Fitting an antibody to a lysine-rich face of a PWI domain

How does an antibody hold a surface where positive charges sit beside oily side chains? Lysines favor water or an acidic partner, while hydrocarbon favors burial, and a binder must accommodate both. That is the problem posed by this largely helical site on a PWI domain-containing protein from Flavobacteriales.

The target sequence is: MPSFVRPMFHYTKSVLEKVSFDVQLFKKELKKAIQSLLPYELEELRKWLLQFTTEKPELKPFVALIP

The starting binder is an antibody Fv with heavy and light variable domains: VH: QVQLVQSGAEVKKPGASVKVSCKASGYNSTYIFINWVRQAPGQGLEWMGEIFIHNGGTYYDEKFQGRVTMTRDTSISTAYMELSRLRSDDTAVYYCARGKNLLSNDFLYWGQGTTVTVSS VL: DIQMTQSPSFLSASVGDRVTITCRASQSIRNVLAWYQQKPEKAPKRLIYKASNLASGVPSRFSGSGSGTEFTLTISSLQPEDFATYYCQQDDDEPLTFGQGTKLEIK

Folding the sequences together gives this model.
Amino acid sequence: MPSFVRPMFHYTKSVLEKVSFDVQLFKKELKKAIQSLLPYELEELRKWLLQFTTEKPELKPFVALIP
Amino acid sequence: QVQLVQSGAEVKKPGASVKVSCKASGYNSTYIFINWVRQAPGQGLEWMGEIFIHNGGTYYDEKFQGRVTMTRDTSISTAYMELSRLRSDDTAVYYCARGKNLLSNDFLYWGQGTTVTVSS
Amino acid sequence: DIQMTQSPSFLSASVGDRVTITCRASQSIRNVLAWYQQKPEKAPKRLIYKASNLASGVPSRFSGSGSGTEFTLTISSLQPEDFATYYCQQDDDEPLTFGQGTKLEIK
């Protein structure tokens, strides 16, 4: 299978990137993502976010809150 | 356990400003939003805005935009809400509140409230 | 802004009664709704979060349900200490907004 994540997963990452400049917007979009993504998509999101926030200290604490 | 302790009651005249403090204890992370909610006598709860303690970023309800300023001093674990150009209908109890964690927009922890009375 | 409307505004009931309070949102808020209890001269106390999760230390007679635009808070057997004002709150989008409140009084 080329991918087992849905197109919504890739859209979610794109939105999180676009709002990463604003912690209030990031919080809002991450809450939506957590409610809409499948368990294996949430695992992939956590991996991506860990890497994405390497140099973004105000966003790094969100990684631990992904179920 | 988290506690939020607010400054004492204030009596002000119309046109003045008030600055209410909210000191956090029990958990020292700056990665939290402190929210301010007020309640006029006999009325419901009204959200005023929030501040991200780590970087001081704020978002205000438009009803208060231009009159409210939220700040913090991380060295003493304290958030502040200042409301200027006070009117008699600003008479209320002002609460600080926060969620369990950075993602929470519902309020598990509340300050005891600060009564602000605006009268001539 | 998301408007929250509670019904009823006032409710008179007896100890032991089953009580239901309704909260309606002006647009879908998914399940991102909290319920608070407030007693006179006290800060609000969170009872329910995310529509149906009981907060720690809250008696099991309290329950919440609903999603989208319509939500309920239920007290299965009313106790003397439950006489208070109840508020719903959406936390889906800023500005965060509360219902106007439901005052629950002893009959």

All structures and outcomes here are computed, and none comes from an experiment. Numbering runs sequentially along each chain, and binder residues are marked heavy or light. Each mutant is compared with the parent sequence, meaning the best design up to that point.

Is heavy Leu103Glu/light Arg30Gln an improvement? No, it is a large predicted regression. In the parent, heavy Leu103 in CDR-H3 lies against target Lys27, Lys31, Phe62 and Leu65, while light Arg30 in CDR-L1 touches target Lys32 and hydrogen-bonds to Gln35. The mutant cannot be placed reliably on the target. Burying a carboxylate beside oily residues is a plausible cost, though either substitution could be responsible.

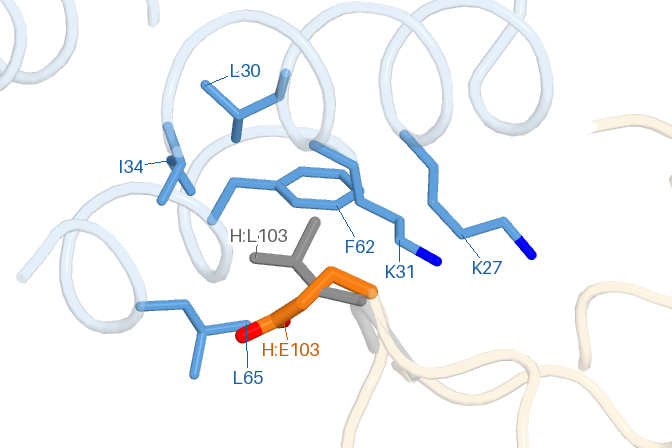
Heavy Leu103Glu is overlaid on the parent's pose near target Lys31, Phe62 and Leu65, with the old side chain gray, the new one orange and target residues blue. In every panel, a dashed line is a polar contact in that particular model; the text counts only contacts that most of the models share.

Is light Asn31Ser a neutral change? Yes, predicted binding is about the same. This CDR-L1 asparagine hydrogen-bonds to target Gln35, whereas the shorter serine finds no lasting contact, suggesting that the bond is worth little. The parent keeps its asparagine.

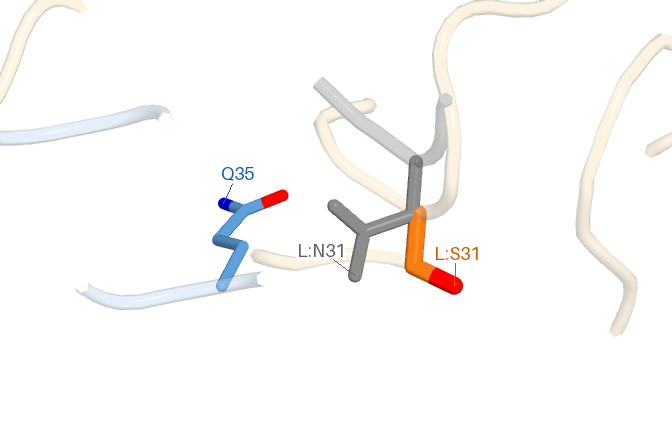
Light Asn31Ser is shown beside target Gln35.

True or false: heavy Phe52Tyr weakens binding? False; it is predicted to bind far better. The CDR-H2 phenylalanine rests on target Val23. Tyrosine keeps that contact, reaches target Glu58 and hydrogen-bonds to its backbone. The added hydroxyl probably anchors the ring, outweighing the contacts lost between heavy Tyr31 and target Glu58 and between heavy Leu103 and target Lys27. This mutant becomes the parent sequence.

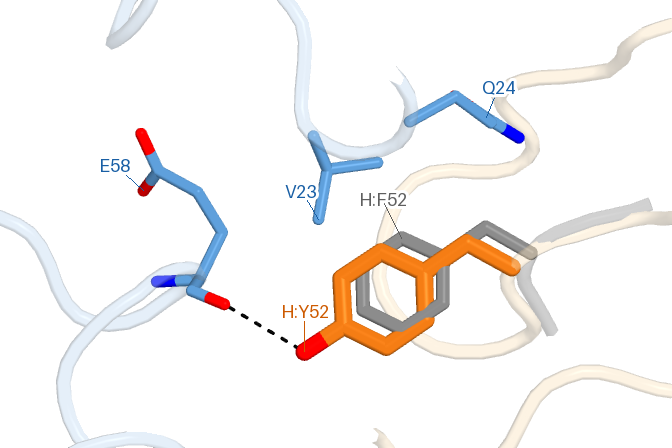
Heavy Phe52Tyr is shown with target Val23, Gln24 and Glu58.

Is heavy Tyr52Thr/Tyr59Ile tighter, looser or the same? Much looser, by prediction. Threonine hydrogen-bonds to target Gln24 but gives up the tyrosine's hold on Val23 and Glu58. Nearby in CDR-H2, isoleucine settles against target Gln24, which heavy Tyr59 only grazed. Contacts also appear elsewhere, including a salt bridge from light Glu94 to target Lys28, yet they seem a poor exchange for the ring at heavy position 52.

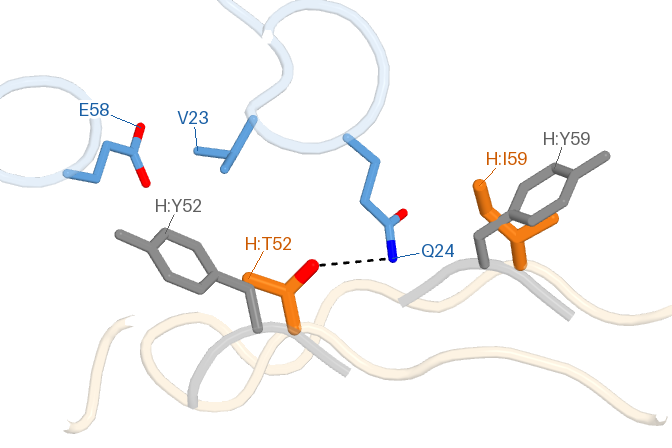
Heavy Tyr52Thr/Tyr59Ile is shown with target Val23, Gln24 and Glu58.

Is there any binding penalty from heavy Phe33Tyr/Glu50Gln? Yes, a large predicted one. Heavy Phe33 in CDR-H1 covers target Val23, Gln24 and Lys27, but tyrosine retains only Lys27. In CDR-H2, glutamine trades a salt bridge with target Lys27 for a hydrogen bond to Gln24. Other contacts slip too, including the packing of heavy Tyr52 against target Glu58. The lost charge pairing and the reduced packing may both matter.

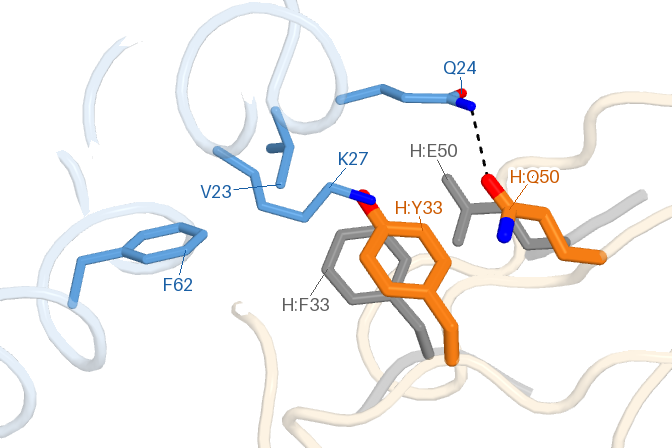
Heavy Phe33Tyr/Glu50Gln is shown with target Val23, Gln24 and Lys27.

Does heavy Leu103Arg/light Asp93Tyr improve binding? No, predicted binding is far worse. The substitutions remove both the leucine lying on target Phe62 and Leu65 and the CDR-L3 aspartate paired with target Lys28. No dependable bound structure emerges, but making the binder more positive opposite a cluster of lysines is likely to be unfavorable.

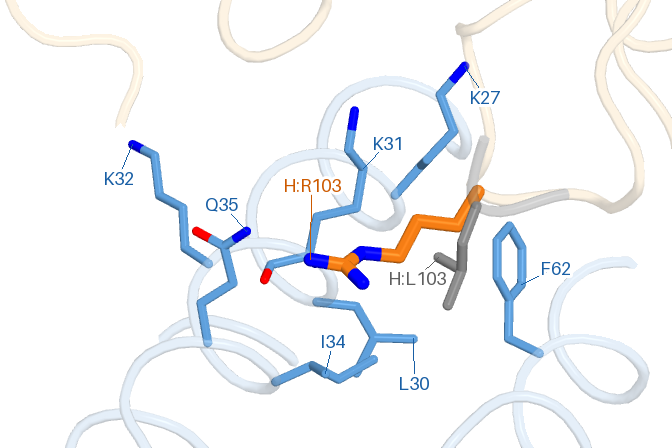
Heavy Leu103Arg is overlaid on the parent's pose near target Lys27, Lys31 and Phe62.

Does heavy Gly57Leu/light Asp91Ser represent an improvement? No, the prediction is a steep regression. Heavy Gly57 in CDR-H2 hydrogen-bonds through its backbone to target Gln24, and light Asp91 in CDR-L3 holds target Lys31 by a backbone hydrogen bond and a salt bridge. The mutant's placement is uncertain, so crowding by leucine and loss of the acid are only possible explanations.

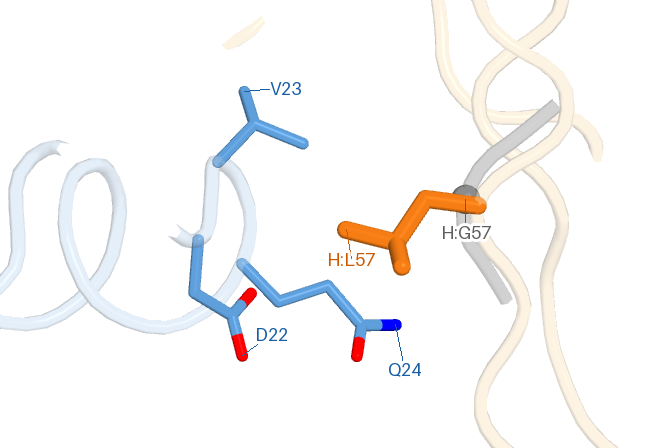
Heavy Gly57Leu is shown near target Asp22, Val23 and Gln24.

Is heavy Leu103Met/light Asp91Thr neutral for binding? No, it is predicted to be detrimental. Methionine keeps leucine's contacts with target Lys31, Phe62 and Leu65 and adds Leu30. Threonine, however, merely brushes target Lys31, losing the aspartate's salt bridge and backbone hydrogen bond. That loss looks the likelier cause, although methionine's flexibility could carry its own cost.

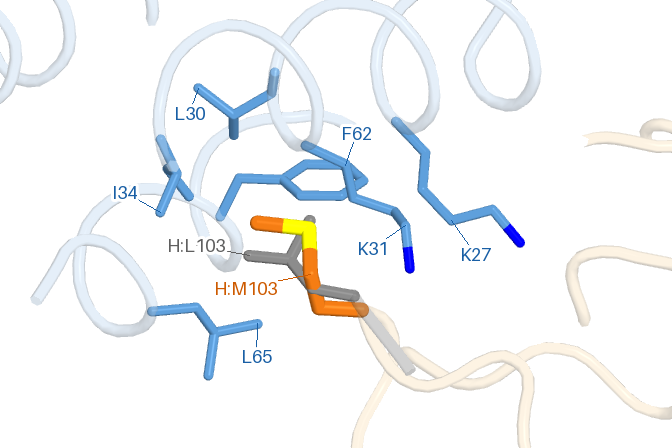
Heavy Leu103Met is shown with target Leu30, Lys31, Phe62 and Leu65.

True or false: heavy His54Trp/light Asp91Glu binds less well than the parent? True, according to the prediction. In CDR-H2, tryptophan extends histidine's contact with target Glu58 to Pro57. Glutamate keeps the backbone hydrogen bond to target Lys31 but loses the salt bridge, hinting that an acid's length matters as well as its charge. A new backbone hydrogen bond from heavy Leu103 to that lysine does not rescue the pair.

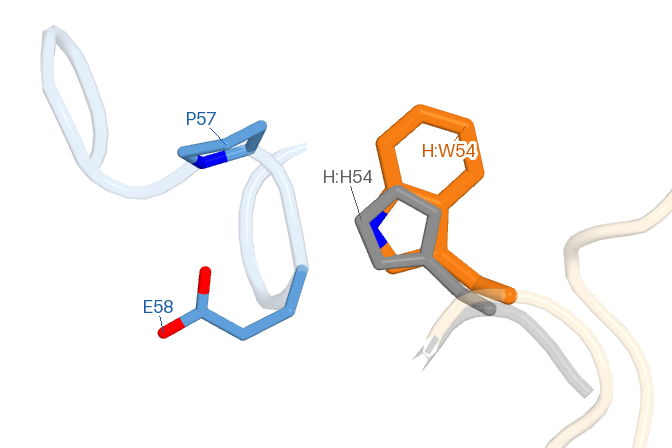
Heavy His54Trp is shown with target Pro57 and Glu58.

What is the verdict on heavy His54Leu/light Val32Asp: tighter, looser or the same? Tighter, as modelled. Leucine rests on target Glu58, as histidine did. In CDR-L1, where valine hardly reached target Gln35, aspartate hydrogen-bonds to it and forms a salt bridge with Lys31. Light Asp93 also gains packing against target Lys28, while heavy Gly57 loses its bond to target Gln24. The new acid is an appealing explanation, but neither substitution is tested alone. Both enter the parent sequence.

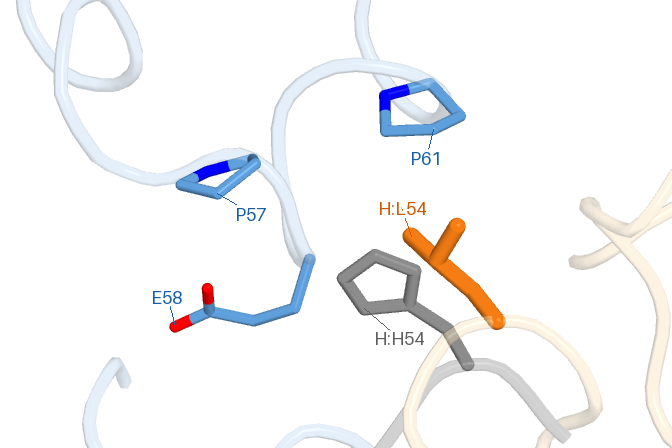
Heavy His54Leu is shown with target Pro57, Glu58 and Pro61.

Does heavy Leu102Lys/light Arg30Leu carry a penalty? Yes, a severe one is predicted. In the parent, heavy Leu102 in CDR-H3 sits against target Pro61 and Phe62, and light Arg30 leans on target Lys32. The mutant has no trustworthy modelled position. Lysine would plausibly be a poor match for an oily patch on an already positive face.

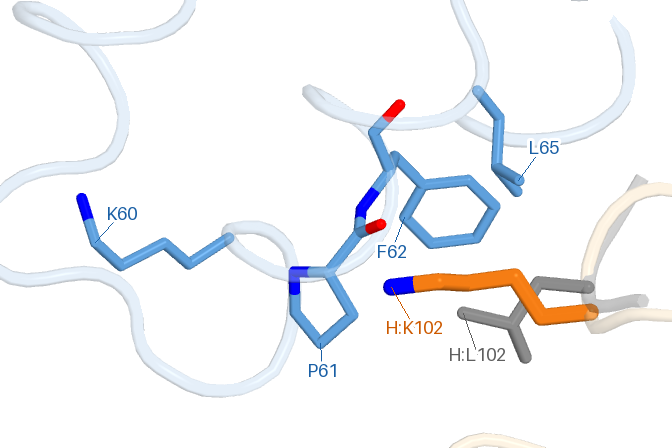
Heavy Leu102Lys is overlaid on the parent's pose near target Lys60, Pro61, Phe62 and Leu65.

Does heavy Tyr52Phe improve binding? No, it makes predicted binding much worse. The ring still meets target Val23, but its packing and backbone hydrogen bond with Glu58 disappear. Contacts fade elsewhere too, including a salt bridge from light Glu94 to target Lys27. Since only a hydroxyl is removed, this supports its role as an anchor, and tyrosine stays.

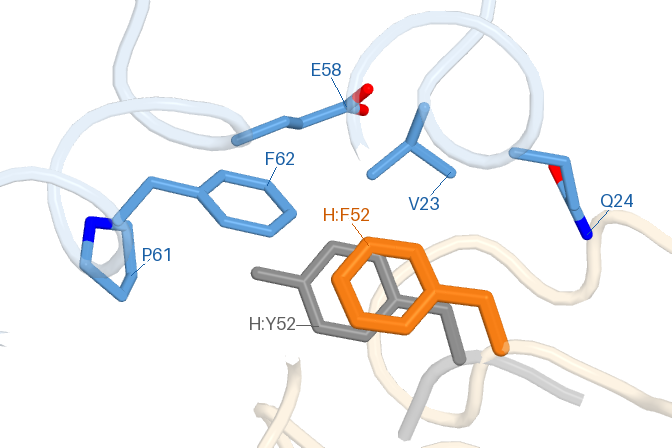
Heavy Tyr52Phe is shown with target Val23, Gln24 and Glu58.

Is heavy Tyr31Glu/Gly57Ser an improvement? Yes, predicted binding improves. Glutamate in CDR-H1 touches target Pro61, as tyrosine did, and serine skims target Val23 and Gln24 where glycine skimmed only Gln24. These contacts do not explain the gain, though added negative charge may suit the lysine-rich target. Both substitutions are carried forward.

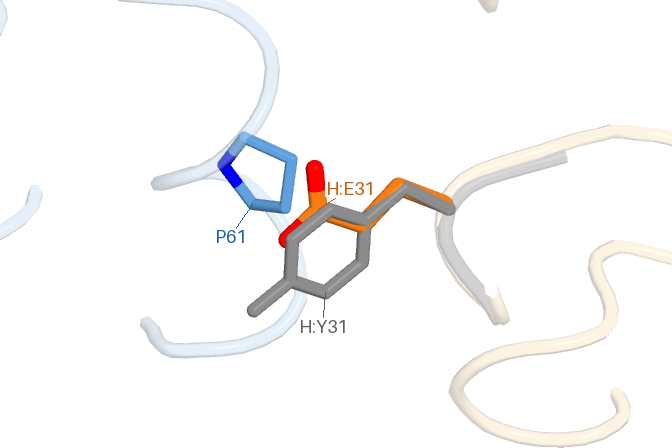
Heavy Tyr31Glu is shown beside target Pro61.

Is heavy Leu102Phe a neutral change? No, it is computed to be strongly detrimental. Phenylalanine keeps leucine's contacts with target Pro61 and Phe62 and adds Leu65, so contacts alone do not account for the drop. Perhaps the rigid ring fits this patch less comfortably than a branched side chain.

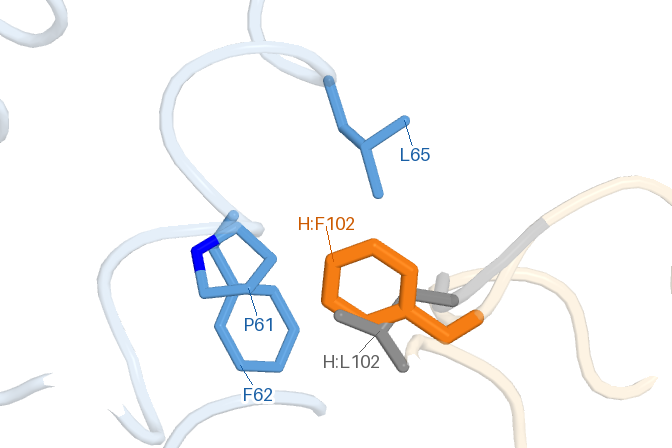
Heavy Leu102Phe is shown with target Pro61, Phe62 and Leu65.

True or false: heavy Glu31Val/Leu102Trp falls short of the parent? True; it is predicted to bind far less well. Valine keeps glutamate's contact with target Pro61 but removes its charge. Tryptophan retains leucine's partners, adds target Leu65 and hydrogen-bonds to the backbone of Pro61. The result fits a dislike of aromatic bulk at heavy position 102, though valine may contribute.

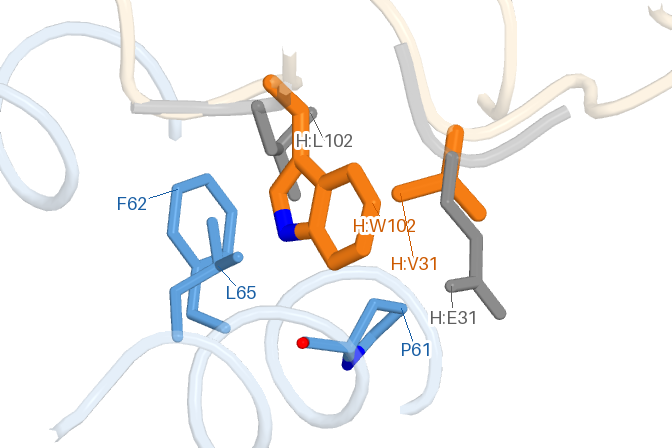
Heavy Glu31Val/Leu102Trp is shown with target Pro61, Phe62 and Leu65.

The best design overall carries heavy Tyr31Glu/Phe52Tyr/His54Leu/Gly57Ser and light Val32Asp. It is predicted to bind far better than the start, with a confidently modelled interface.

Its sequence is: VH: QVQLVQSGAEVKKPGASVKVSCKASGYNSTEIFINWVRQAPGQGLEWMGEIYILNGSTYYDEKFQGRVTMTRDTSISTAYMELSRLRSDDTAVYYCARGKNLLSNDFLYWGQGTTVTVSS VL: DIQMTQSPSFLSASVGDRVTITCRASQSIRNDLAWYQQKPEKAPKRLIYKASNLASGVPSRFSGSGSGTEFTLTISSLQPEDFATYYCQQDDDEPLTFGQGTKLEIK

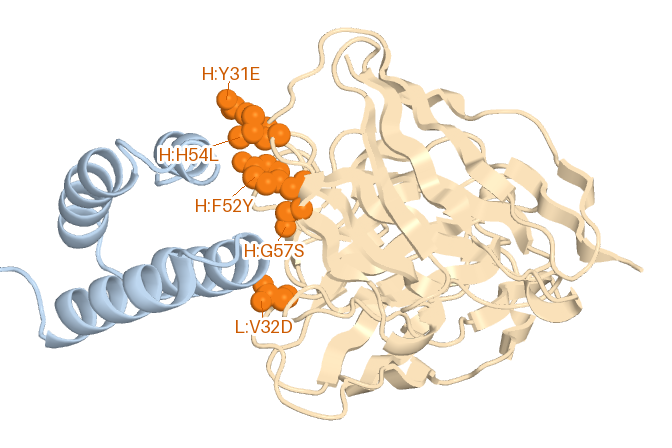
The final complex is shown with the target pale blue, the binder pale orange and side chains that differ from the start as orange spheres.

So what does this target want? The predictions most clearly favor tyrosine at heavy position 52, spanning target Val23 and the backbone of Glu58. They favor leucines at heavy positions 102 and 103 over target Pro61, Phe62 and Leu65, with heavy Phe33 covering target Val23, Gln24 and Lys27.

Around that core, they favor acids. Heavy Glu50 and light Glu94 pair with target Lys27, light Asp93 pairs with target Lys28, and light Asp91 holds target Lys31 by a backbone hydrogen bond. Light Asp32 retains its bond to target Gln35 in the final model, though not its salt bridge. Like heavy Glu31, Leu54 and Ser57, it is supported only as part of a paired substitution.

The predictions argue against losing the hydroxyl of heavy Tyr52 or placing an aromatic ring at heavy position 102. Less directly, they warn against charging either CDR-H3 leucine position or altering the acids that face the lysines. Throughout, they favor side chains of suitable shape and charge over those that simply touch more of the target.